On the PNT domain of the human ETS-related transcription factor Elf-3, the binder covers one face of a helix and the loops beside it, a surface where hydrophobic patches lie among charged side chains. The binder is an antibody Fv.

Target sequence: NPQMSLEGTEKASWLGEQPQFWSKTQVLDWISYQVEKNKYDASAIDFSRCDMDGATLCNCALEELRLVFGPLGDQLHAQLRDLTSSS

Starting design: VH: EVQLVESGGGLVQPGGSLRLSCAASGFTFSSGTMNWVRQAPGKGLEWVGEIRSSYFDYTTHYAESVKGRFTISRDDSKNSLYLQMNSLKTEDTAVYYCAREPLKFLSHLRGKNYVAPWGQGTTVTVSS VL: DIVMTQTPLSLSVTPGQPASISCKSSQSLVWILGHNLLNWVLQKPGQSPQRLIYEASKRDSGVPDRFSGSGSGTDFTLKISRVEAEDVGVYYCMQSLQPLTFGQGTKLEIK

The two are predicted to dock like this:
Amino acid sequence: NPQMSLEGTEKASWLGEQPQFWSKTQVLDWISYQVEKNKYDASAIDFSRCDMDGATLCNCALEELRLVFGPLGDQLHAQLRDLTSSS
Amino acid sequence: EVQLVESGGGLVQPGGSLRLSCAASGFTFSSGTMNWVRQAPGKGLEWVGEIRSSYFDYTTHYAESVKGRFTISRDDSKNSLYLQMNSLKTEDTAVYYCAREPLKFLSHLRGKNYVAPWGQGTTVTVSS
Amino acid sequence: DIVMTQTPLSLSVTPGQPASISCKSSQSLVWILGHNLLNWVLQKPGQSPQRLIYEASKRDSGVPDRFSGSGSGTDFTLKISRVEAEDVGVYYCMQSLQPLTFGQGTKLEIK
């Protein structure tokens, strides 16, 4: 089980994988990192709307990310484009 | 065994300097935030400062009472945390603990590495 | 800074009776997916602090089930259903959403 190997290492679960292949858990781990790194208010996000995998996340338009994540959506969109274009 | 061991405490005069160390074992040191927390005699716990992991560029934050006087550093290759204390005041007299805070990623909130150990403490006494 | 306020600051309890400690934070402690980053820490006499409860209600390994945590947002409670002699010490609530801050501590004694 790939998910079990990540629990044992304390490495960020999304590292080494392209965003379109992230599991739902990897997406949420990445979002929590972005929330903390950008010092965004986590209480301003309705995380019930974040039940998506990487393929779904990568297909979101900027407007859809803004709807779910507010101003953080712009940062998420930019970072996703960077991660997918740098590979 | 998960363990944190502080060292470097002692007696020092006001205005002096002291360097504390914290040696870690039994867990992945490099991924967590490390904290210094102190306890003055007969008093409660007081946060001193933190140094975050490489995921957050090793950024540091300090309590107002120590800003400009204390510097936290870490060496992940040696599993070690440090506290450089300068311009010491009698108010800095305390037992100093190092303490770990694990990553807050969803997968880490439930893992076996979601450990938050405290050291046994090292005593710093600042008096003339 | 997130200010943590504990009440009461001192408790004297007959063995076998329940105990309850309240902790209020100046800001919401809700993190990703509703996780409340509120911890309860016990410092027994002559010992270093140790974590009892994390995420408001989850017991650390080895913590007896007579300890329970509850609450969300800004209001949290630690309960001991039947106090035993070994439970003496100072209990601190501690938030870990931002740089750590602690409540003032609640000293639990056996009368």

Every structure and outcome here is computed, and none has been confirmed by experiment. Numbering runs sequentially along each chain. Binder residues are marked VH or VL, and unmarked residues belong to the target.

At the start, VH F105 in CDR-H3 rests against A12, W14, D29 and Y33, while VH Y55 and VH F56 in CDR-H2 cover A12, L15, Y33, E36 and K37. VH R52 and VH K104 form salt bridges with E36, and CDR-L1 lies over L28, S32, V35 and F47.

The first mutant combines VH L103H, VH L106F and VL Q98W, and predicted affinity increases. VH L103 only grazes E10, whereas the polar histidine hydrogen-bonds to E36. VH F106 lies against A12, giving up the leucine's contact with L28 and backbone hydrogen bond to D29. In CDR-L3, VL W98 reaches K39, where the glutamine has no steady partner. The pose shifts, and VH R52 trades its salt bridge with E36 for a bond to that residue's backbone. Any of the changes could account for the gain, and all are carried forward.

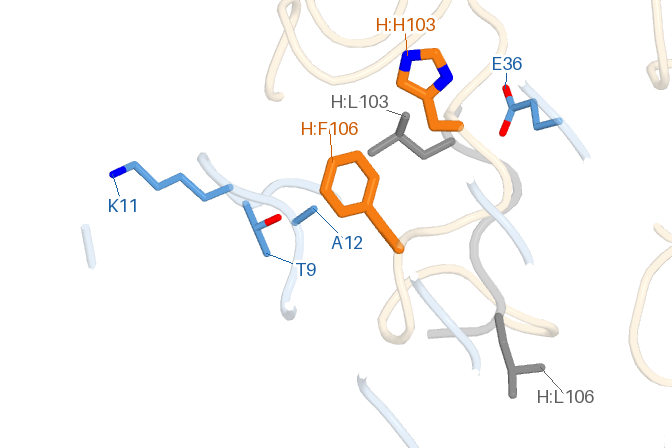
VH L106F and VH L103H near T9, K11, A12 and E36, with the old binder laid onto the new pose, old side chains gray, new ones orange and target residues blue. The close-ups each come from a single predicted structure, whose polar contacts are dashed; the text follows the consensus of the predictions, so the two can differ.

With VH F106K, VH V115R and VL W31L, predicted affinity decreases sharply. The changes remove one ring from A12 and another from S32, V35, E36 and A42, while VH V115 has no steady contact to lose. The mutant cannot be placed reliably, so lost aromatic packing is only a plausible cause.

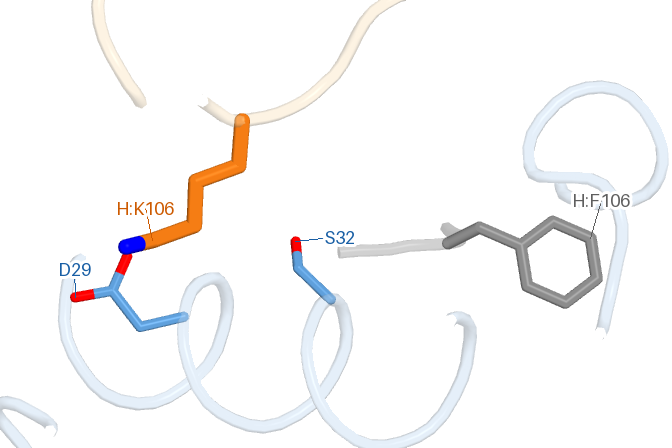
VH F106K near D29 and S32, with the old binder laid onto the new pose.

VH R100Y, VL W31Y and VL K58N leave predicted affinity about the same. In a shifted pose, VH Y100 exchanges the arginine's salt bridge with E7 for packing against M4 and L6. VL Y31 still touches V35 and A42 and hydrogen-bonds to the S32 backbone, and VL position 58 stays off the target. VH H103 loses its bond to E36, so gains and losses may cancel. The changes are not kept.

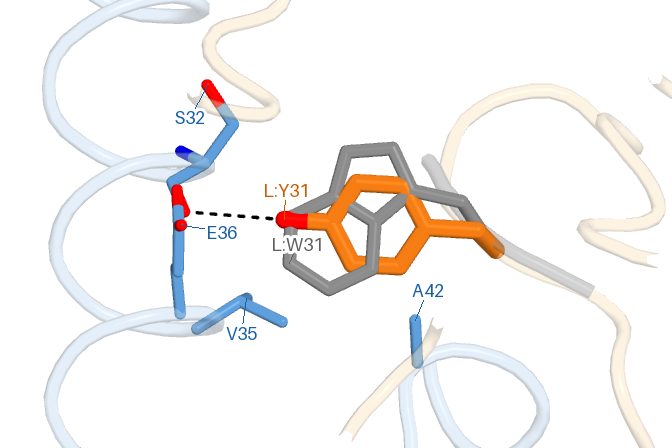
VL W31Y beside S32, V35, E36 and A42.

Combining VH F105L, VL W31Y and VL W98S brings a large decrease in predicted affinity. No dependable pose emerges. Leucine may cover A12, W14, S32 and Y33 less well than VH F105 does, and serine offers K39 little of the surface of VL W98. VL W31Y, tolerated in the previous mutant, is the least likely cause.

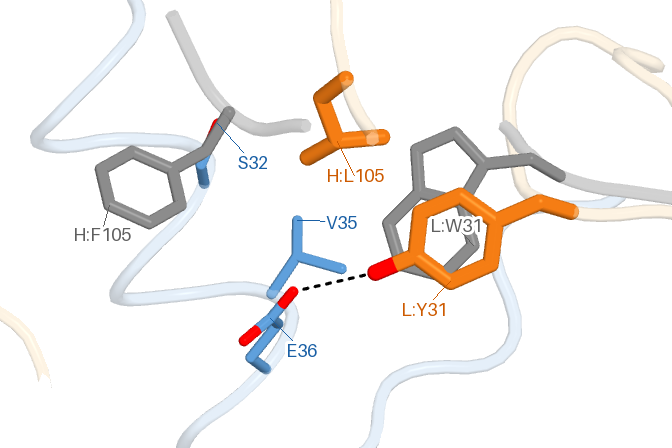
VH F105L and VL W31Y near S32, V35 and E36, with the old binder superposed on the new pose.

VH R100Y and VL W31Y return, now with VL S28Q, and predicted affinity increases. Where the tryptophan packs broadly, VL Y31 hydrogen-bonds to both the side chain and backbone of S32 while staying against V35. A ring bearing a hydroxyl seems to suit this partly polar spot. VH Y100 gives up the E7 salt bridge and VL Q28 a faint contact with S43, and neither finds a steady partner. Elsewhere, VH T28 gains contact with E10 and VH F106 with K11. The contacts do not clearly explain why this combination outdoes the one with VL K58N. It becomes the best design so far.

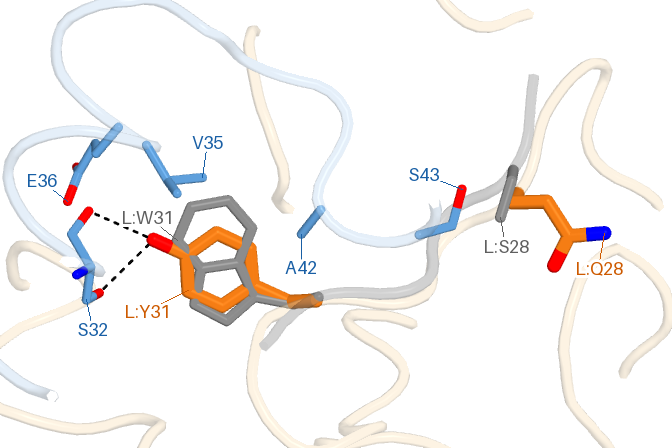
VL W31Y and VL S28Q with S32, V35, E36, A42 and S43.

Under VH H103F, VH F105L and VL W98S, predicted affinity decreases greatly. Phenylalanine cannot make the histidine's hydrogen bond to E36, and the rings against W14, Y33 and K39 are gone again. Without a trustworthy pose, these likely costs cannot be separated.

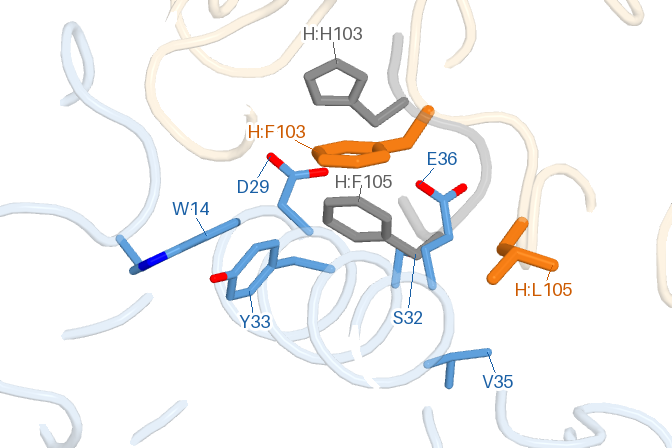
VH F105L and VH H103F near W14, D29, S32, Y33, V35 and E36, with the old binder laid onto the new pose.

The mutant carrying VH R52K, VH H103L and VL Y31W has essentially unchanged predicted affinity. The pose shifts, and VH L103 leaves E36 for E10 and K11. VL W31 packs against V35, E36 and A42 without the tyrosine's bonds to S32. VH K52, however, forms a salt bridge with E36, whereas the arginine bonds to its backbone and sits near the like charge of K39. That pairing may offset the lost hydrogen bonds. The best design so far stands.

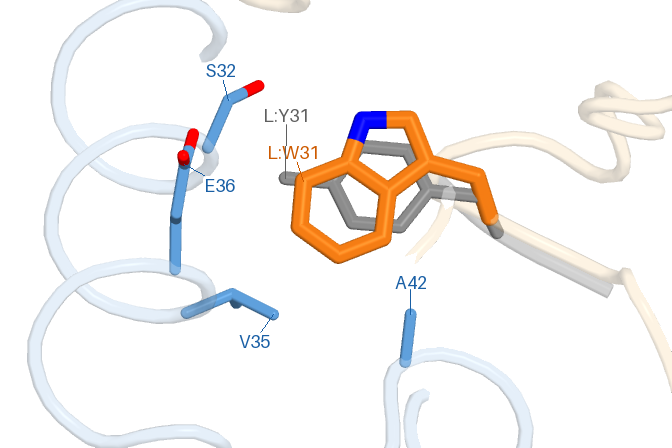
VL Y31W beside S32, V35, E36 and A42.

VH F106P, VL Y31W and VL W98Q together decrease predicted affinity. As the pose shifts, the proline meets L28, D29 and S32 instead of the phenylalanine's partners E10, K11 and A12. VL W31 replaces the hydrogen bonds to S32 with packing, and VL Q98 lets go of K39. New salt bridges, from VH R52 to E36 and from VH D57 to K37, apparently do not make up the difference.

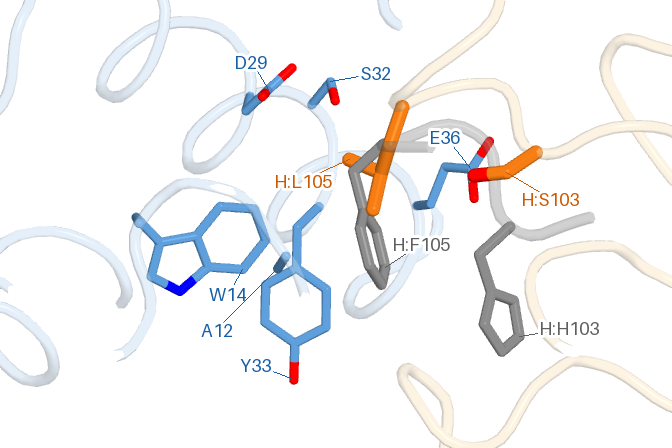
VH F105L and VH H103S with A12, W14, D29, S32, Y33 and E36.



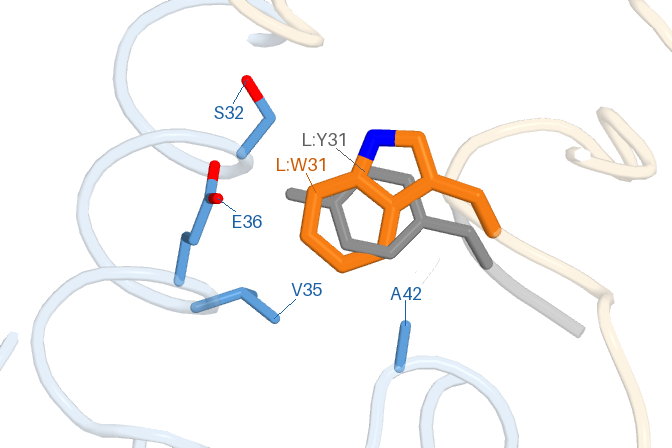
VL Y31W with S32, V35, E36 and A42.

Tried just before that mutant, on the same best design so far, VH H103S, VH F105L and VL W98E decrease predicted affinity steeply. The placement is uncertain. Serine may be too short to reach E36 as histidine does, and leucine again replaces the ring against W14 and Y33. Glutamate could in principle pair with K39, the tryptophan's partner, but it does not rescue this combination.

When VH H103L and VH F106L restore the original leucines, predicted affinity decreases. VH L103 merely brushes E36 in place of a hydrogen bond, and VH L106 hardly reaches E10, K11 and A12. CDR-H1 gains hydrogen bonds to G8, T9 and E10 but loses packing there, and VH Y55 loses L15. This supports the value of the histidine and phenylalanine as a pair, without telling which matters more.

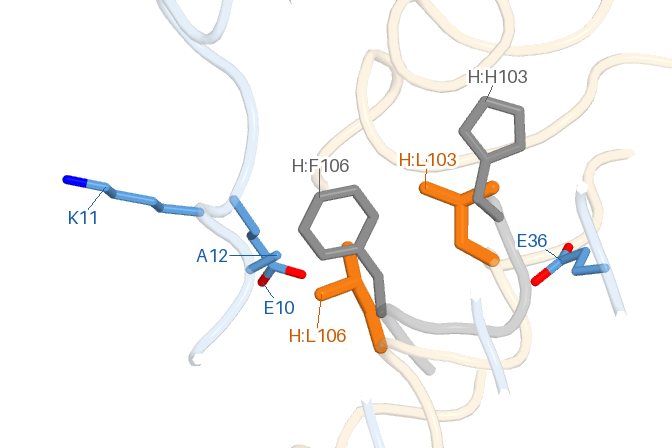
VH F106L and VH H103L with E10, K11, A12 and E36.

VH F56Q, VH K104Y and VH F106Y produce a large decrease in predicted affinity. Beforehand, VH F56 covers Y33, E36 and K37, VH K104 holds E36, and VH F106 lies along E10 to A12. Losing a ring and a positive charge near E36 could be costly, but no reliable pose is available to show it.

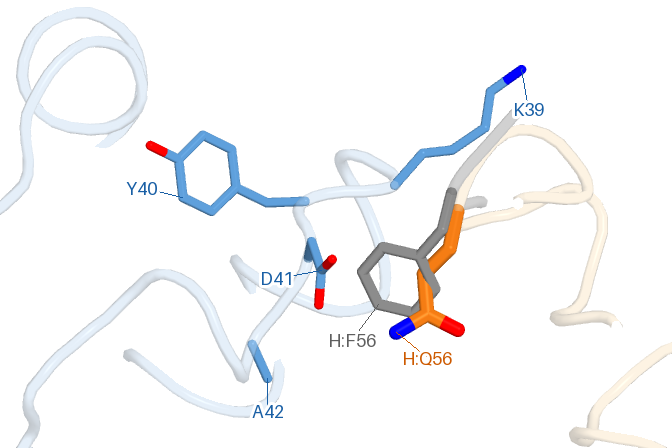
VH F56Q near K39, Y40, D41 and A42, with the old binder superposed on the new pose.

With VH S31H and VH L109T, predicted affinity increases slightly. VH S31 hydrogen-bonds to the E10 side chain, while the larger histidine bonds to its backbone and packs against it. VH T109 only skims T25 and D29, surrendering the leucine's contacts with L28, D29 and S32. Meanwhile VH K104 gains a backbone hydrogen bond to S32, VL V30 meets S43 and VL W98 meets V35, although VH T28 loses G8 and E10. The smaller threonine may let nearby loops settle against the helix. Both changes are kept.

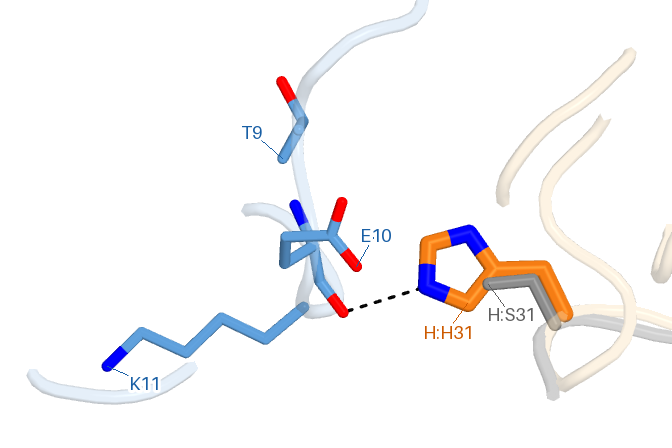
VH S31H beside T9, E10 and K11.

After VH F105W, VL L33I and VL G34F, predicted affinity decreases sharply. The pose is unresolved, so crowding is only a guess. Tryptophan may be too large for the site of VH F105 by W14 and Y33, and phenylalanine adds bulk where VL G34 just reaches F47. Isoleucine also reshapes the side chain that meets L28.

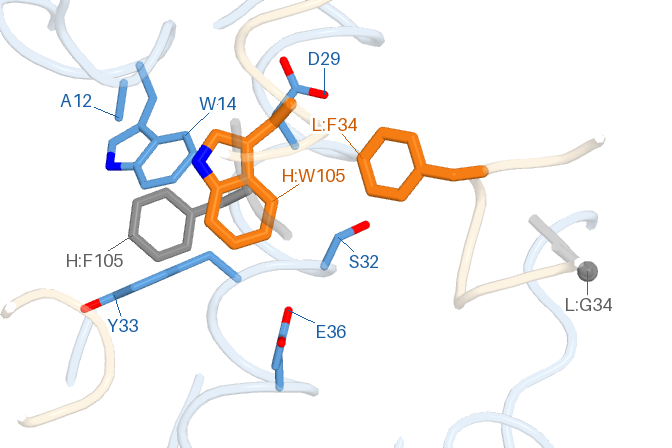
VH F105W and VL G34F with A12, W14, D29, S32, Y33 and E36.

For VH H108L with VH R110I, predicted affinity probably decreases. VH L108 touches L28 but lacks the histidine's hydrogen bond to D29. VH I110 picks up Q3, where the arginine has no steady contact, and VH K104 loses its bond to S32. The lost bonds along the helix may outweigh the gains, which include a salt bridge from VH E50 to K39. Neither change is kept.

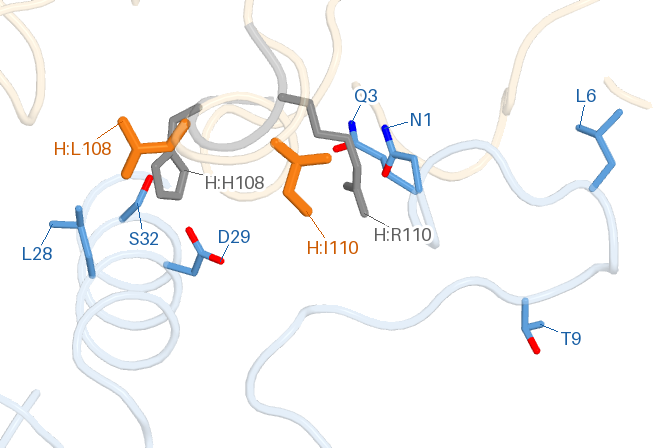
VH H108L and VH R110I with N1, Q3, L6, T9, L28, D29 and S32.

The best design overall carries VH S31H, VH R100Y, VH L103H, VH L106F, VH L109T, VL S28Q, VL W31Y and VL Q98W. Its predicted affinity is far higher than that of the start, and its interface is modelled with confidence.

Final design: VH: EVQLVESGGGLVQPGGSLRLSCAASGFTFSHGTMNWVRQAPGKGLEWVGEIRSSYFDYTTHYAESVKGRFTISRDDSKNSLYLQMNSLKTEDTAVYYCAYEPHKFFSHTRGKNYVAPWGQGTTVTVSS VL: DIVMTQTPLSLSVTPGQPASISCKSSQQLVYILGHNLLNWVLQKPGQSPQRLIYEASKRDSGVPDRFSGSGSGTDFTLKISRVEAEDVGVYYCMQSLWPLTFGQGTKLEIK

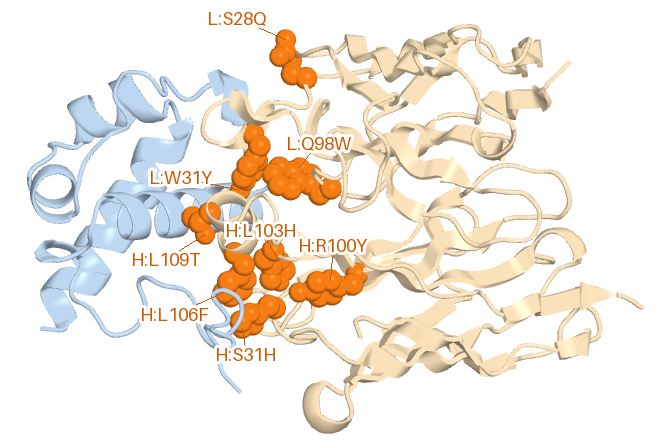
The whole final complex, with the target pale blue, the binder pale orange and side chains that differ from the start as orange spheres.

Against this target, the predictions favor aromatic packing bordered by hydrogen bonds. The rings are phenylalanine at VH 105 against A12, W14 and Y33, phenylalanine at VH 106 along K11 and A12, and tryptophan at VL 98 by V35, E36 and K39. VH Y55 and VH F56 extend that cover, and the aliphatic VL I32 and VL L33 lie over L28. The favored polar partners are histidines at VH 103 for E36, VH 31 for E10 and probably VH 108 for D29, with tyrosine at VL 31 for S32.

The predictions disfavor replacing VH F105, VH F106 or VL W98, and removing a polar partner of E36 without supplying another. Extra salt bridges do not reliably compensate for lost packing. Because every mutant combines changes, each preference at a single position remains an inference.